Antibody mutations at an interface with ribosome-binding factor A

The starting design is an antibody Fv that sits against a helix and the adjoining loop of ribosome-binding factor A from Bacteroidota. All structures and binding effects here are computed, judged from predicted interfaces rather than measured.

Target: MSETIVQKKLAKLVQQELSNLISVEHAYTPGALLTIHLVRVTADLSLAKVYITVLPDGKLEAAVQALNDNAWAVRYSLAQRIRNKVRKIPELRFYADDSFIEADRINQLIDGLDIPPPSPEDDDADPV

Starting design: VH: QVQLQESGPGLVKPSQTLSLTCTVSGGSISSRDYDWSWIRQPPGKGLEWIGVINFFDLSLYSPSLKSRVSISWDTSKNQFSLKLSSVTPADTAVYYCARAVFDDDYFYFDYWGQGTMVTVSS VL: QSALTQPPSVSGTPGQSVTISCAGANNNINFALYLSWYQQLPGTAPKLMIYKLNTRPSGIPDRFSGSKSGNTASLTISGLQAEDEADYYCASAFPGSLMVFGTGTKLTVL

Predicted structure:
């Protein structure tokens, strides 16, 4: 299932502009440093799935909830920044980036099977 | 030149919905270049921004009014409208419609209607 | 919510320069990028006088000027005239969510 060029371009644009927008709008992530790791756009360009991390990571669930509760306001701000570059603005949905958590779970499963020991980098708690 | 004119009832009873319409002439409401806003001013007090609607039919509202307000538009009539539900006497004000310009992260109101007084009284 | 604070009143005599300040809350907001000024004559709608901190729309006299120092913006009216007597409002918008008017300043021309 490959993404089209248009999906990839819109995802990149959304990631760049949301990163700038969210760093200025502290009301959604008070006391947390937010990073957008990945944006995936659906084939019909109607939805942008936004995967985030925060520091300290204990605030991740609260940040995801706050951003989804305010997704319409964030979408309005995004629209103002990209109005001359797109025909429509995707809906936004925010998710915790659990790629490190999933990779760590798989590494722990492999360790339980006594396969070659993971390197220190297999501890996905390492910062990226 | 673009002109804006507010219309609607001047008297509204408490708990009802205030409904106002802004008619735009000399320009198109569906331009990508402009947003459309409502602002109010209680008698003897300052200006209070209510909200804005853009080309994509997205709206943004003042947090203090968000739960009671909606802004919509009708491109066939070149109009946009304000609805404010559950009004109280504190909603008594002159209501203005205005054209909003968003340019390189700057946001300002370059044309205003004359304003219409709405009194909320039992 | 954040407020933009203006002095309640200022006064001057014809020919003088007067300055109206607009101060933001202490939350690291750069007012220079999101600030405009409006004049409201008695019984009339507000009129845009300055946008983008220091730019005048067509038809606004060059004796109206805007400036910024730190978290405070200023509207300066040089060569004060009797018809400048009005209420003046600053306004700021954050990217994406808030539009806030200042508390307003009554300018009296003596």
């Amino acid at each position: 299932m490959s993404e089209t060029i248009v999906q990839k371009k819109l995802a990149k644009l959304v990631q760049q502009e949301l990163s700038n927008l969210i760093s200025v709008e502290h009301a959604y992530t008070p006391g947390a440093l937010l990073t957008i790791h990945l944006v995936r756009v659906t084939a019909d360009l109607s939805l942008a799935k936004v995967y985030i991390t925060v520091l300290p990571d204990g605030k991740l669930e609260a940040a995801v909830q706050a951003l989804n509760d305010n997704a319409w306001a964030v979408r309005y701000s995004l629209a103002q920044r990209i109005r001359n570059k797109v025909r429509k603005i995707p809906e936004l949905r925010f998710y915790a980036d659990d790629s490190f958590i999933e990779a760590d779970r798989i590494n722990q499963l492999i360790d339980g099977l006594d396969i070659p020991p993971p390197s220190p980098e297999d501890d996905d708690a390492d910062p990226v | 030149q673009v002109q804006l004119q507010e219309s609607g009832p001047g008297l509204v009873k408490p708990s009802q919905t205030l409904s106002l319409t802004c008619t735009v002439s000399g320009g198109s409401i569906s331009s990508r270049d402009y947003d459309w806003s409502w602002i109010r001013q209680p008698p003897g007090k300052g200006l209070e921004w209510i909200g804005v609607i853009n080309f994509f039919d997205l709206s943004l509202y003042s947090p203090s009014l968000k739960s009671r307000v909606s802004i919509s538009w009708d491109t066939s009539k070149n109009q946009f409208s304000l609805k404010l539900s559950s009004v109280t006497p504190a909603d008594t004000a002159v209501y203005y419609c205005a054209r909003a310009v968003f340019d390189d992260d700057y946001f300002y109101f370059d044309y205003w209607g004359q304003g219409t007084m709405v009194t909320v009284s039992s | 919510q954040s407020a933009l604070t203006q002095p309640p009143s200022v006064s001057g005599t014809p020919g003088q320069s007067v300055t109206i300040s607009c101060a933001g809350a202490n939350n690291n907001i750069n007012f220079a990028l999101y600030l405009s000024w409006y004049q409201q004559l008695p019984g009339t709608a507000p009129k845009l006088m300055i946008y983008k901190l220091n730019t005048r729309p067509s038809g606004i006299p060059d004796r109206f000027s805007g400036s910024k120092s730190g978290n405070t913006a200023s509207l300066t009216i040089s060569g004060l005239q009797a018809e400048d007597e009005a209420d003046y409002y600053c306004a700021s918008a954050f990217p994406g969510s808030l539009m806030v008017f200042g508390t307003g300043t009554k300018l009296t021309v003596l």

H: and L: mark the antibody's heavy and light chains, and unprefixed residues belong to the target. Numbering is sequential along each chain.

Initially, the heavy chain makes the contacts. H:Val52, H:Asn54, H:Leu58 and H:Leu60 of CDR-H2 surround Tyr76, while H:Asp35 hydrogen-bonds to Tyr76 and Gln80. H:Phe56 and H:Arg32 engage the loop beginning at Arg83, H:Phe102 rests on Gln80, and H:Lys66 lies against Trp72. Each mutant is compared with its parent, the best design so far.

1. Problem: What does H:Y108F, removing a hydroxyl from CDR-H3, do? Solution: Predicted affinity is essentially unchanged, and the parent stays. Neither ring makes lasting contact with the target.

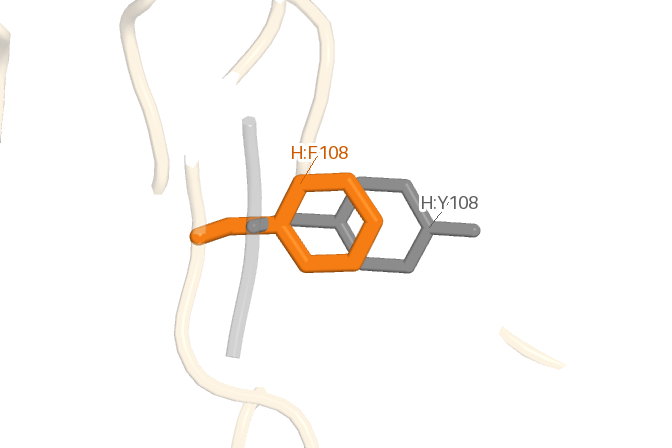
H:Y108F, with no target residue near enough to draw; close-ups show old side chains gray, new ones orange and target residues blue. In every panel, a dashed line is a polar contact in that particular model; only those that persist from model to model count as bonds in the text.

2. Problem: How does H:N54Q, lengthening a CDR-H2 amide, fare? Solution: It is predicted to weaken binding greatly and is dropped. H:Asn54 lies against Tyr76 and hydrogen-bonds to Gln80, whereas the mutant cannot be placed reliably on the target. The extra methylene probably pushes the amide out of a closely fitted site.

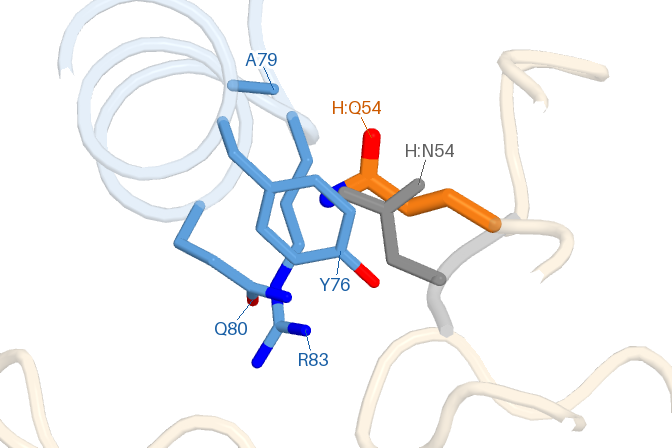
H:N54Q beside Tyr76, Ala79, Gln80 and Arg83.

3. Problem: What follows from H:L58M + L:F31W, in CDR-H2 and CDR-L1? Solution: The modelled interface improves, giving a new parent. H:Met58 keeps leucine's contacts with Arg75 and Tyr76 and also reaches Trp72, Ala79 and Ile89. Elsewhere, the L:Gly96 backbone gains a hydrogen bond to Tyr28. Neither L:Phe31 nor L:Trp31 steadily touches the target, so the longer, flexible methionine seems the likelier contributor, though it is not tested alone.

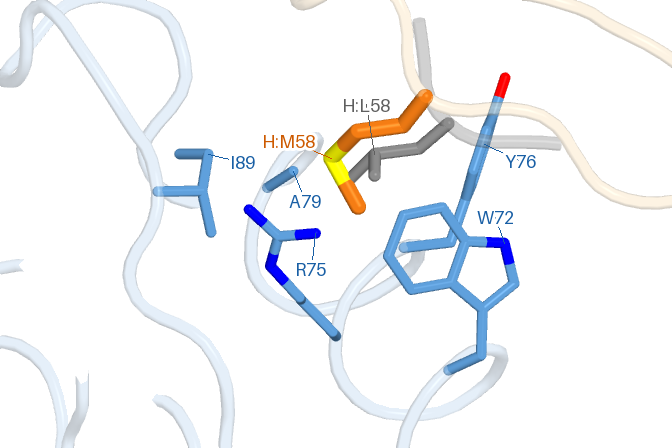
H:L58M among Trp72, Arg75, Tyr76, Ala79 and Ile89.

4. Problem: What happens with H:N54Q + H:D105Y, pairing the longer amide with a CDR-H3 tyrosine? Solution: Predicted affinity falls sharply, and the parent stands. The mutations replace H:Asn54, bonded to Gln80, and H:Asp105, salt-bridged to Arg81, and no dependable pose emerges. Mutant 2 suggests that the glutamine could suffice to explain this.

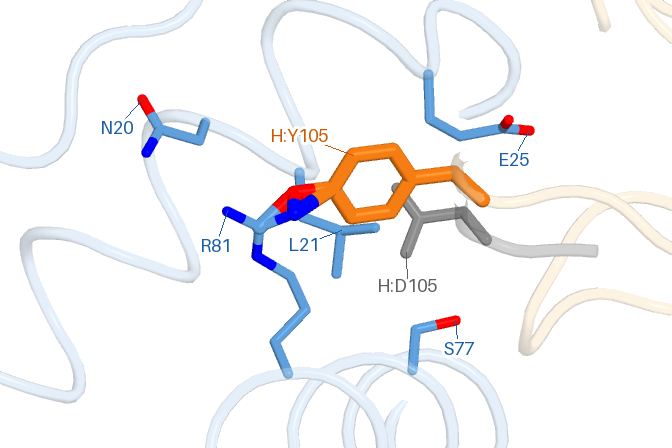
H:D105Y near Asn20, Leu21, Glu25, Ser77 and Arg81.

5. Problem: What does H:D105Y do alone? Solution: It is predicted to strengthen binding and is kept. Tyrosine gives up the Arg81 salt bridge and settles against Leu21. Neighbouring H:Asp104 takes over the bridge, so the design apparently adds hydrophobic contact while preserving charge pairing, despite losing the L:Gly96 bond to Tyr28. This points to H:N54Q as the liability in mutant 4.

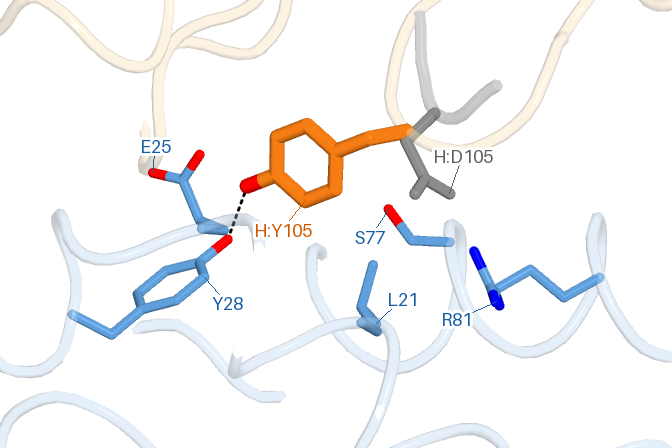
H:D105Y with Leu21, Glu25, Tyr28, Ser77 and Arg81.

6. Problem: How does H:S59G + H:F102E + L:N28F + L:L98Q, spanning four loops, compare? Solution: It underperforms badly in silico and is discarded. In CDR-H3, H:Glu102 keeps phenylalanine's Gln80 contact, loses Ser77 and forms a salt bridge with Arg83. H:Gly59 retains the backbone bond to Trp72, L:Phe28 loses a marginal touch on Ala27, and L:Gln98, like the leucine, has no steady partner. These contacts do not explain so large a drop, though partly burying a charge or loosening CDR-H2 might contribute.

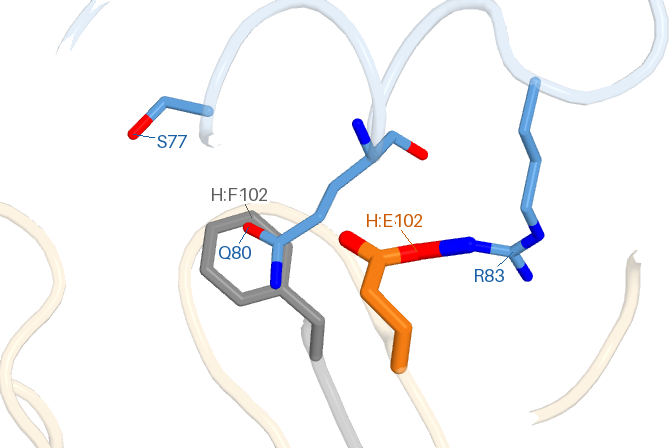
H:F102E beside Ser77, Gln80 and Arg83.

7. Problem: What is the effect of L:S97P in CDR-L3? Solution: Predicted affinity rises, and the proline is carried forward. Serine has no lasting contact, but the proline ring lies against Ala73 and may steady the loop. L:Phe94 also meets Val24, and H:Met58 regains contact with Ile89.

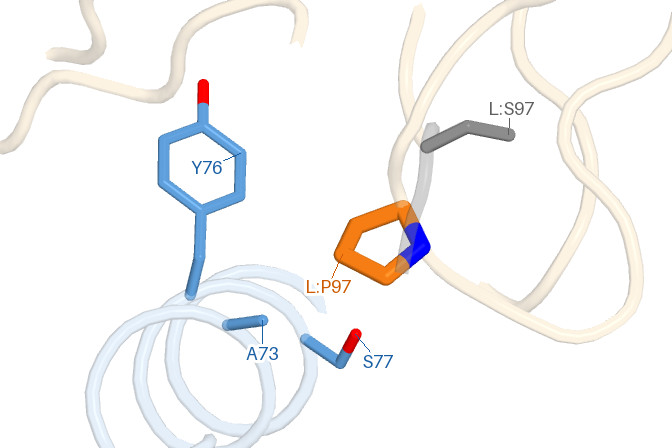
L:S97P near Ala73, Tyr76 and Ser77, with the old binder laid onto the new pose.

8. Problem: Where does H:D33W + H:M58D, in CDR-H1 and CDR-H2, lead? Solution: The modelled interface deteriorates severely, so neither mutation is kept. H:Asp33 only grazes Arg83 and Asn84, while H:Met58 fills the patch between Trp72 and Ile89. The mutant has no reliable placement. A short, charged aspartate probably suits that largely nonpolar patch poorly, although the bulky tryptophan may also interfere.

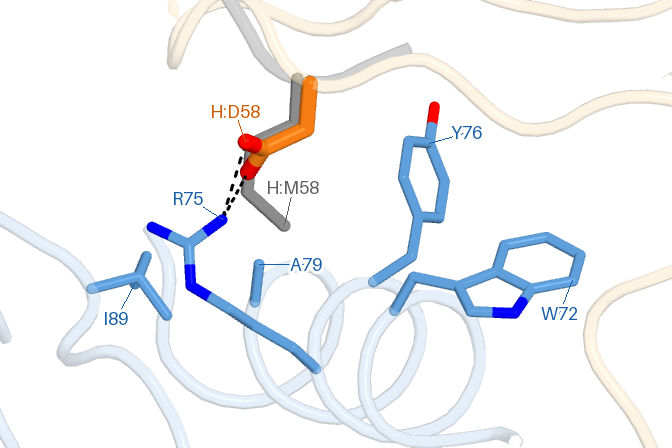
H:M58D among Trp72, Arg75, Tyr76, Ala79 and Ile89.

9. Problem: How does CDR-H2 respond to H:I53L + H:L60Y? Solution: The pair is predicted to weaken binding and is set aside. H:Tyr60 adds Trp72 to leucine's contacts with Ala73 and Tyr76, while H:Leu53 loses a faint touch on Tyr76. Ala79 passes from H:Met58 to H:Phe56, and the parent's backbone hydrogen bond from H:Phe102 to Arg83 disappears. The mutations may shift the fit, offsetting the added contact.

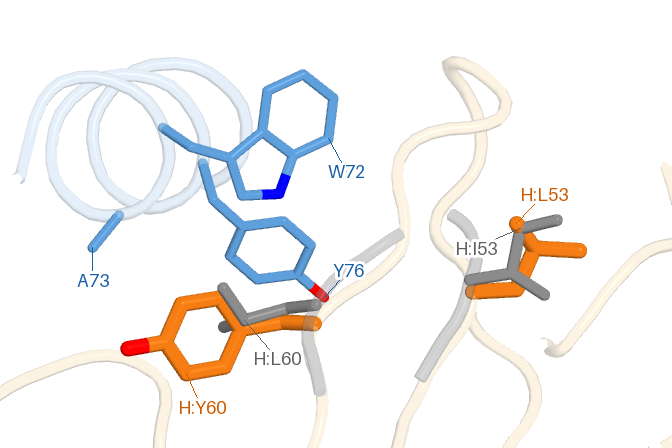
H:I53L + H:L60Y with Trp72, Ala73 and Tyr76.

10. Problem: What comes of H:D33Q + H:F56L, removing a charge and a ring? Solution: Predicted affinity falls, and the parent remains. H:Leu56 reaches Arg83 and Ile89 but loses phenylalanine's contacts with Arg87 and Lys88, and H:Gln33 lacks aspartate's light touch on that loop. Hydrogen bonds from H:Arg32 to Val86 and H:Phe102 to Arg83 vanish. New contacts, including H:Arg32 with Asn84 and H:Phe55 with Arg83, apparently fail to compensate.

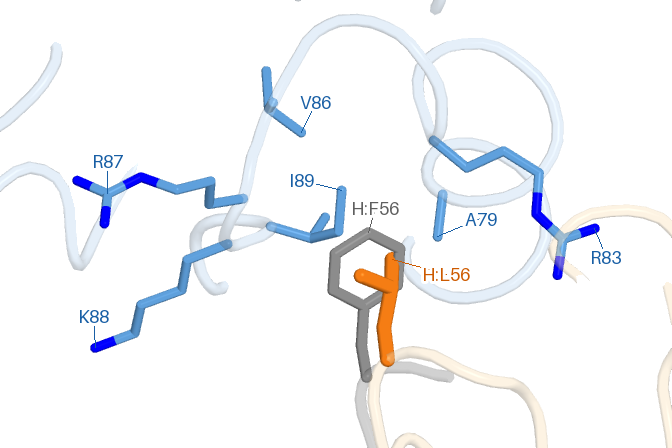
H:F56L beside Arg83, Val86, Arg87, Lys88 and Ile89.

11. Problem: How does L:N28S, shortening a polar CDR-L1 side chain, perform? Solution: It roughly matches the parent in silico and is not adopted. Asparagine only brushes Glu25 and serine makes no stable contact, consistent with a peripheral position. A new hydrogen bond from H:Tyr105 to the Leu21 backbone brings no evident benefit.

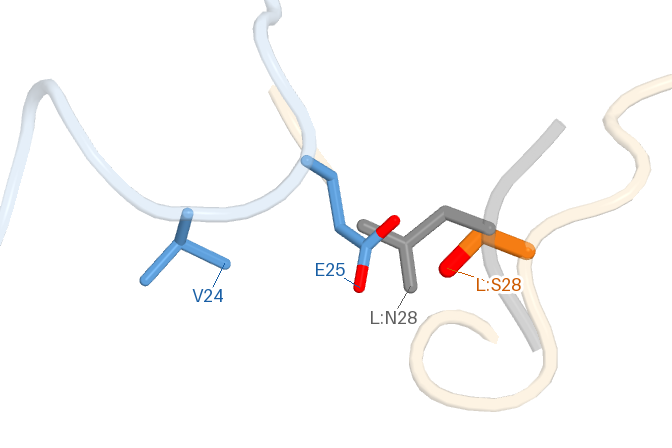
L:N28S near Val24 and Glu25.

12. Problem: What results from H:V52I + H:I53V + H:F56L + H:S59Q, all in CDR-H2? Solution: The modelled interface deteriorates, leaving the parent in place. H:Ile52 and H:Val53 meet Tyr76 much as before, but H:Leu56 holds only Ile89, and H:Gln59 loses the backbone bond to Trp72. The Val86 and Arg83 bonds lost in mutant 10 go again, although H:Phe55 gains Arg83 and L:Leu98 gains Trp72. The repetition casts suspicion on the shared H:F56L without isolating it.

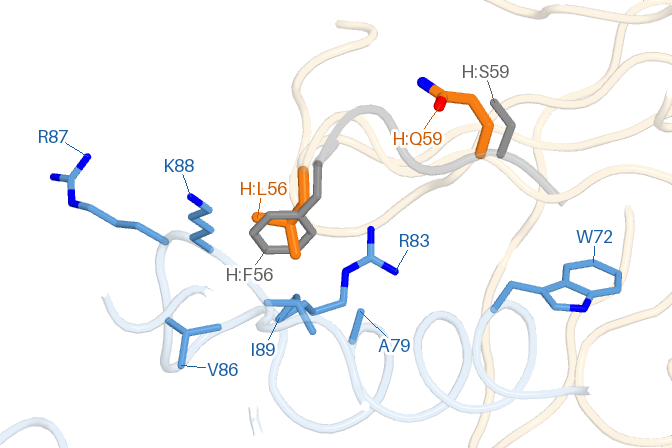
H:F56L + H:S59Q with Trp72, Arg83, Arg87, Lys88 and Ile89.

13. Problem: How does H:N54L + H:F56L + L:N28T + L:P95N fare? Solution: It is predicted to weaken binding drastically and is dropped. No trustworthy pose remains to inspect. The original light-chain residues only skim Glu25 or Ala27, so the heavy-chain mutations are likelier causes: leucine can supply neither the hydrogen bonding of H:Asn54 nor the broad ring of H:Phe56.

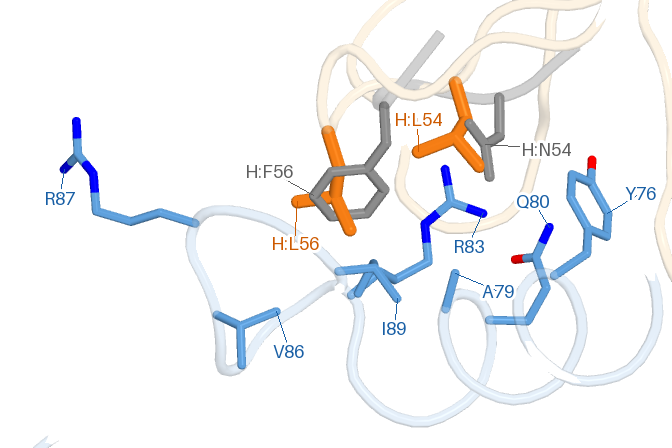
H:N54L + H:F56L beside Tyr76, Gln80, Arg83, Arg87 and Ile89.

14. Problem: What happens with H:F102Q + H:Y106P + L:I29V + L:G96P? Solution: This mutant outperforms the parent in silico and replaces it. H:Gln102 keeps the Gln80 contact and the backbone bond to Arg83, and packs against Arg83 in place of Tyr76. L:Pro96 rests on Glu25, which glycine only grazes, and its backbone bonds to Tyr28. H:Pro106 and L:Val29, like their predecessors, make no steady contact. H:Phe107 now meets Tyr76 and Gln80, and L:Pro95 meets Ala27, while H:Asp35 loses Gln80 and L:Phe94 loses Val24. The prolines may shape both CDR3 loops favorably, but no single mutation can be credited.

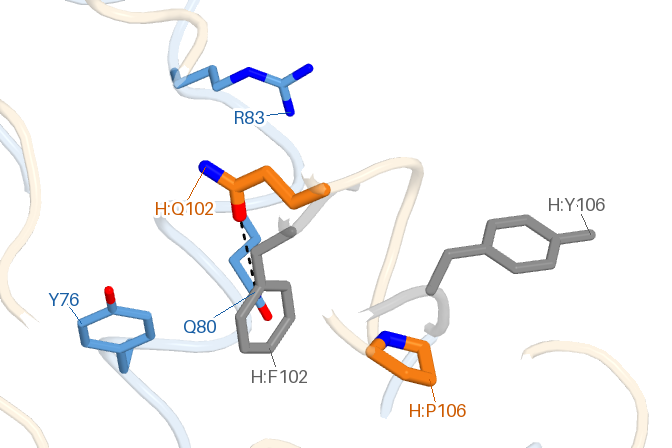
H:F102Q + H:Y106P with Tyr76, Gln80 and Arg83.

Mutant 14 is the best design overall, carrying H:L58M + H:F102Q + H:D105Y + H:Y106P + L:I29V + L:F31W + L:G96P + L:S97P. It far outperforms the starting design in silico, although confidence in its predicted interface is moderate.

Final design: VH: QVQLQESGPGLVKPSQTLSLTCTVSGGSISSRDYDWSWIRQPPGKGLEWIGVINFFDMSLYSPSLKSRVSISWDTSKNQFSLKLSSVTPADTAVYYCARAVQDDYPFYFDYWGQGTMVTVSS VL: QSALTQPPSVSGTPGQSVTISCAGANNNVNWALYLSWYQQLPGTAPKLMIYKLNTRPSGIPDRFSGSKSGNTASLTISGLQAEDEADYYCASAFPPPLMVFGTGTKLTVL

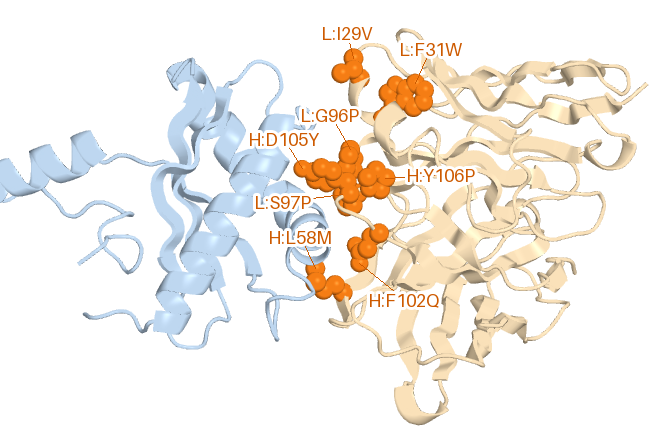
The final complex, with the target pale blue, the binder pale orange and side chains that differ from the start as orange spheres.

The predictions favor a binder that encloses Tyr76 and Gln80 while holding the loop from Arg83 to Ile89. CDR-H2 carries much of this interface, with a short amide at H:Asn54, an aromatic ring at H:Phe56, a flexible hydrophobic chain at H:Met58 and aliphatic packing from H:Val52 and H:Leu60. H:Arg32 and H:Asp35 add hydrogen bonds, and uncharged H:Gln102 and H:Phe107 cover Gln80.

Around that core, single mutations support tyrosine at H:105, against Leu21, and proline at L:97, against Ala73, while proline at L:96 belongs to a favorable combination. The clearest thing to avoid is lengthening H:Asn54. On the weaker evidence of combined mutations, the predictions also disfavor leucine at H:54 or H:56, tyrosine at H:60, and acidic side chains at H:58 or H:102.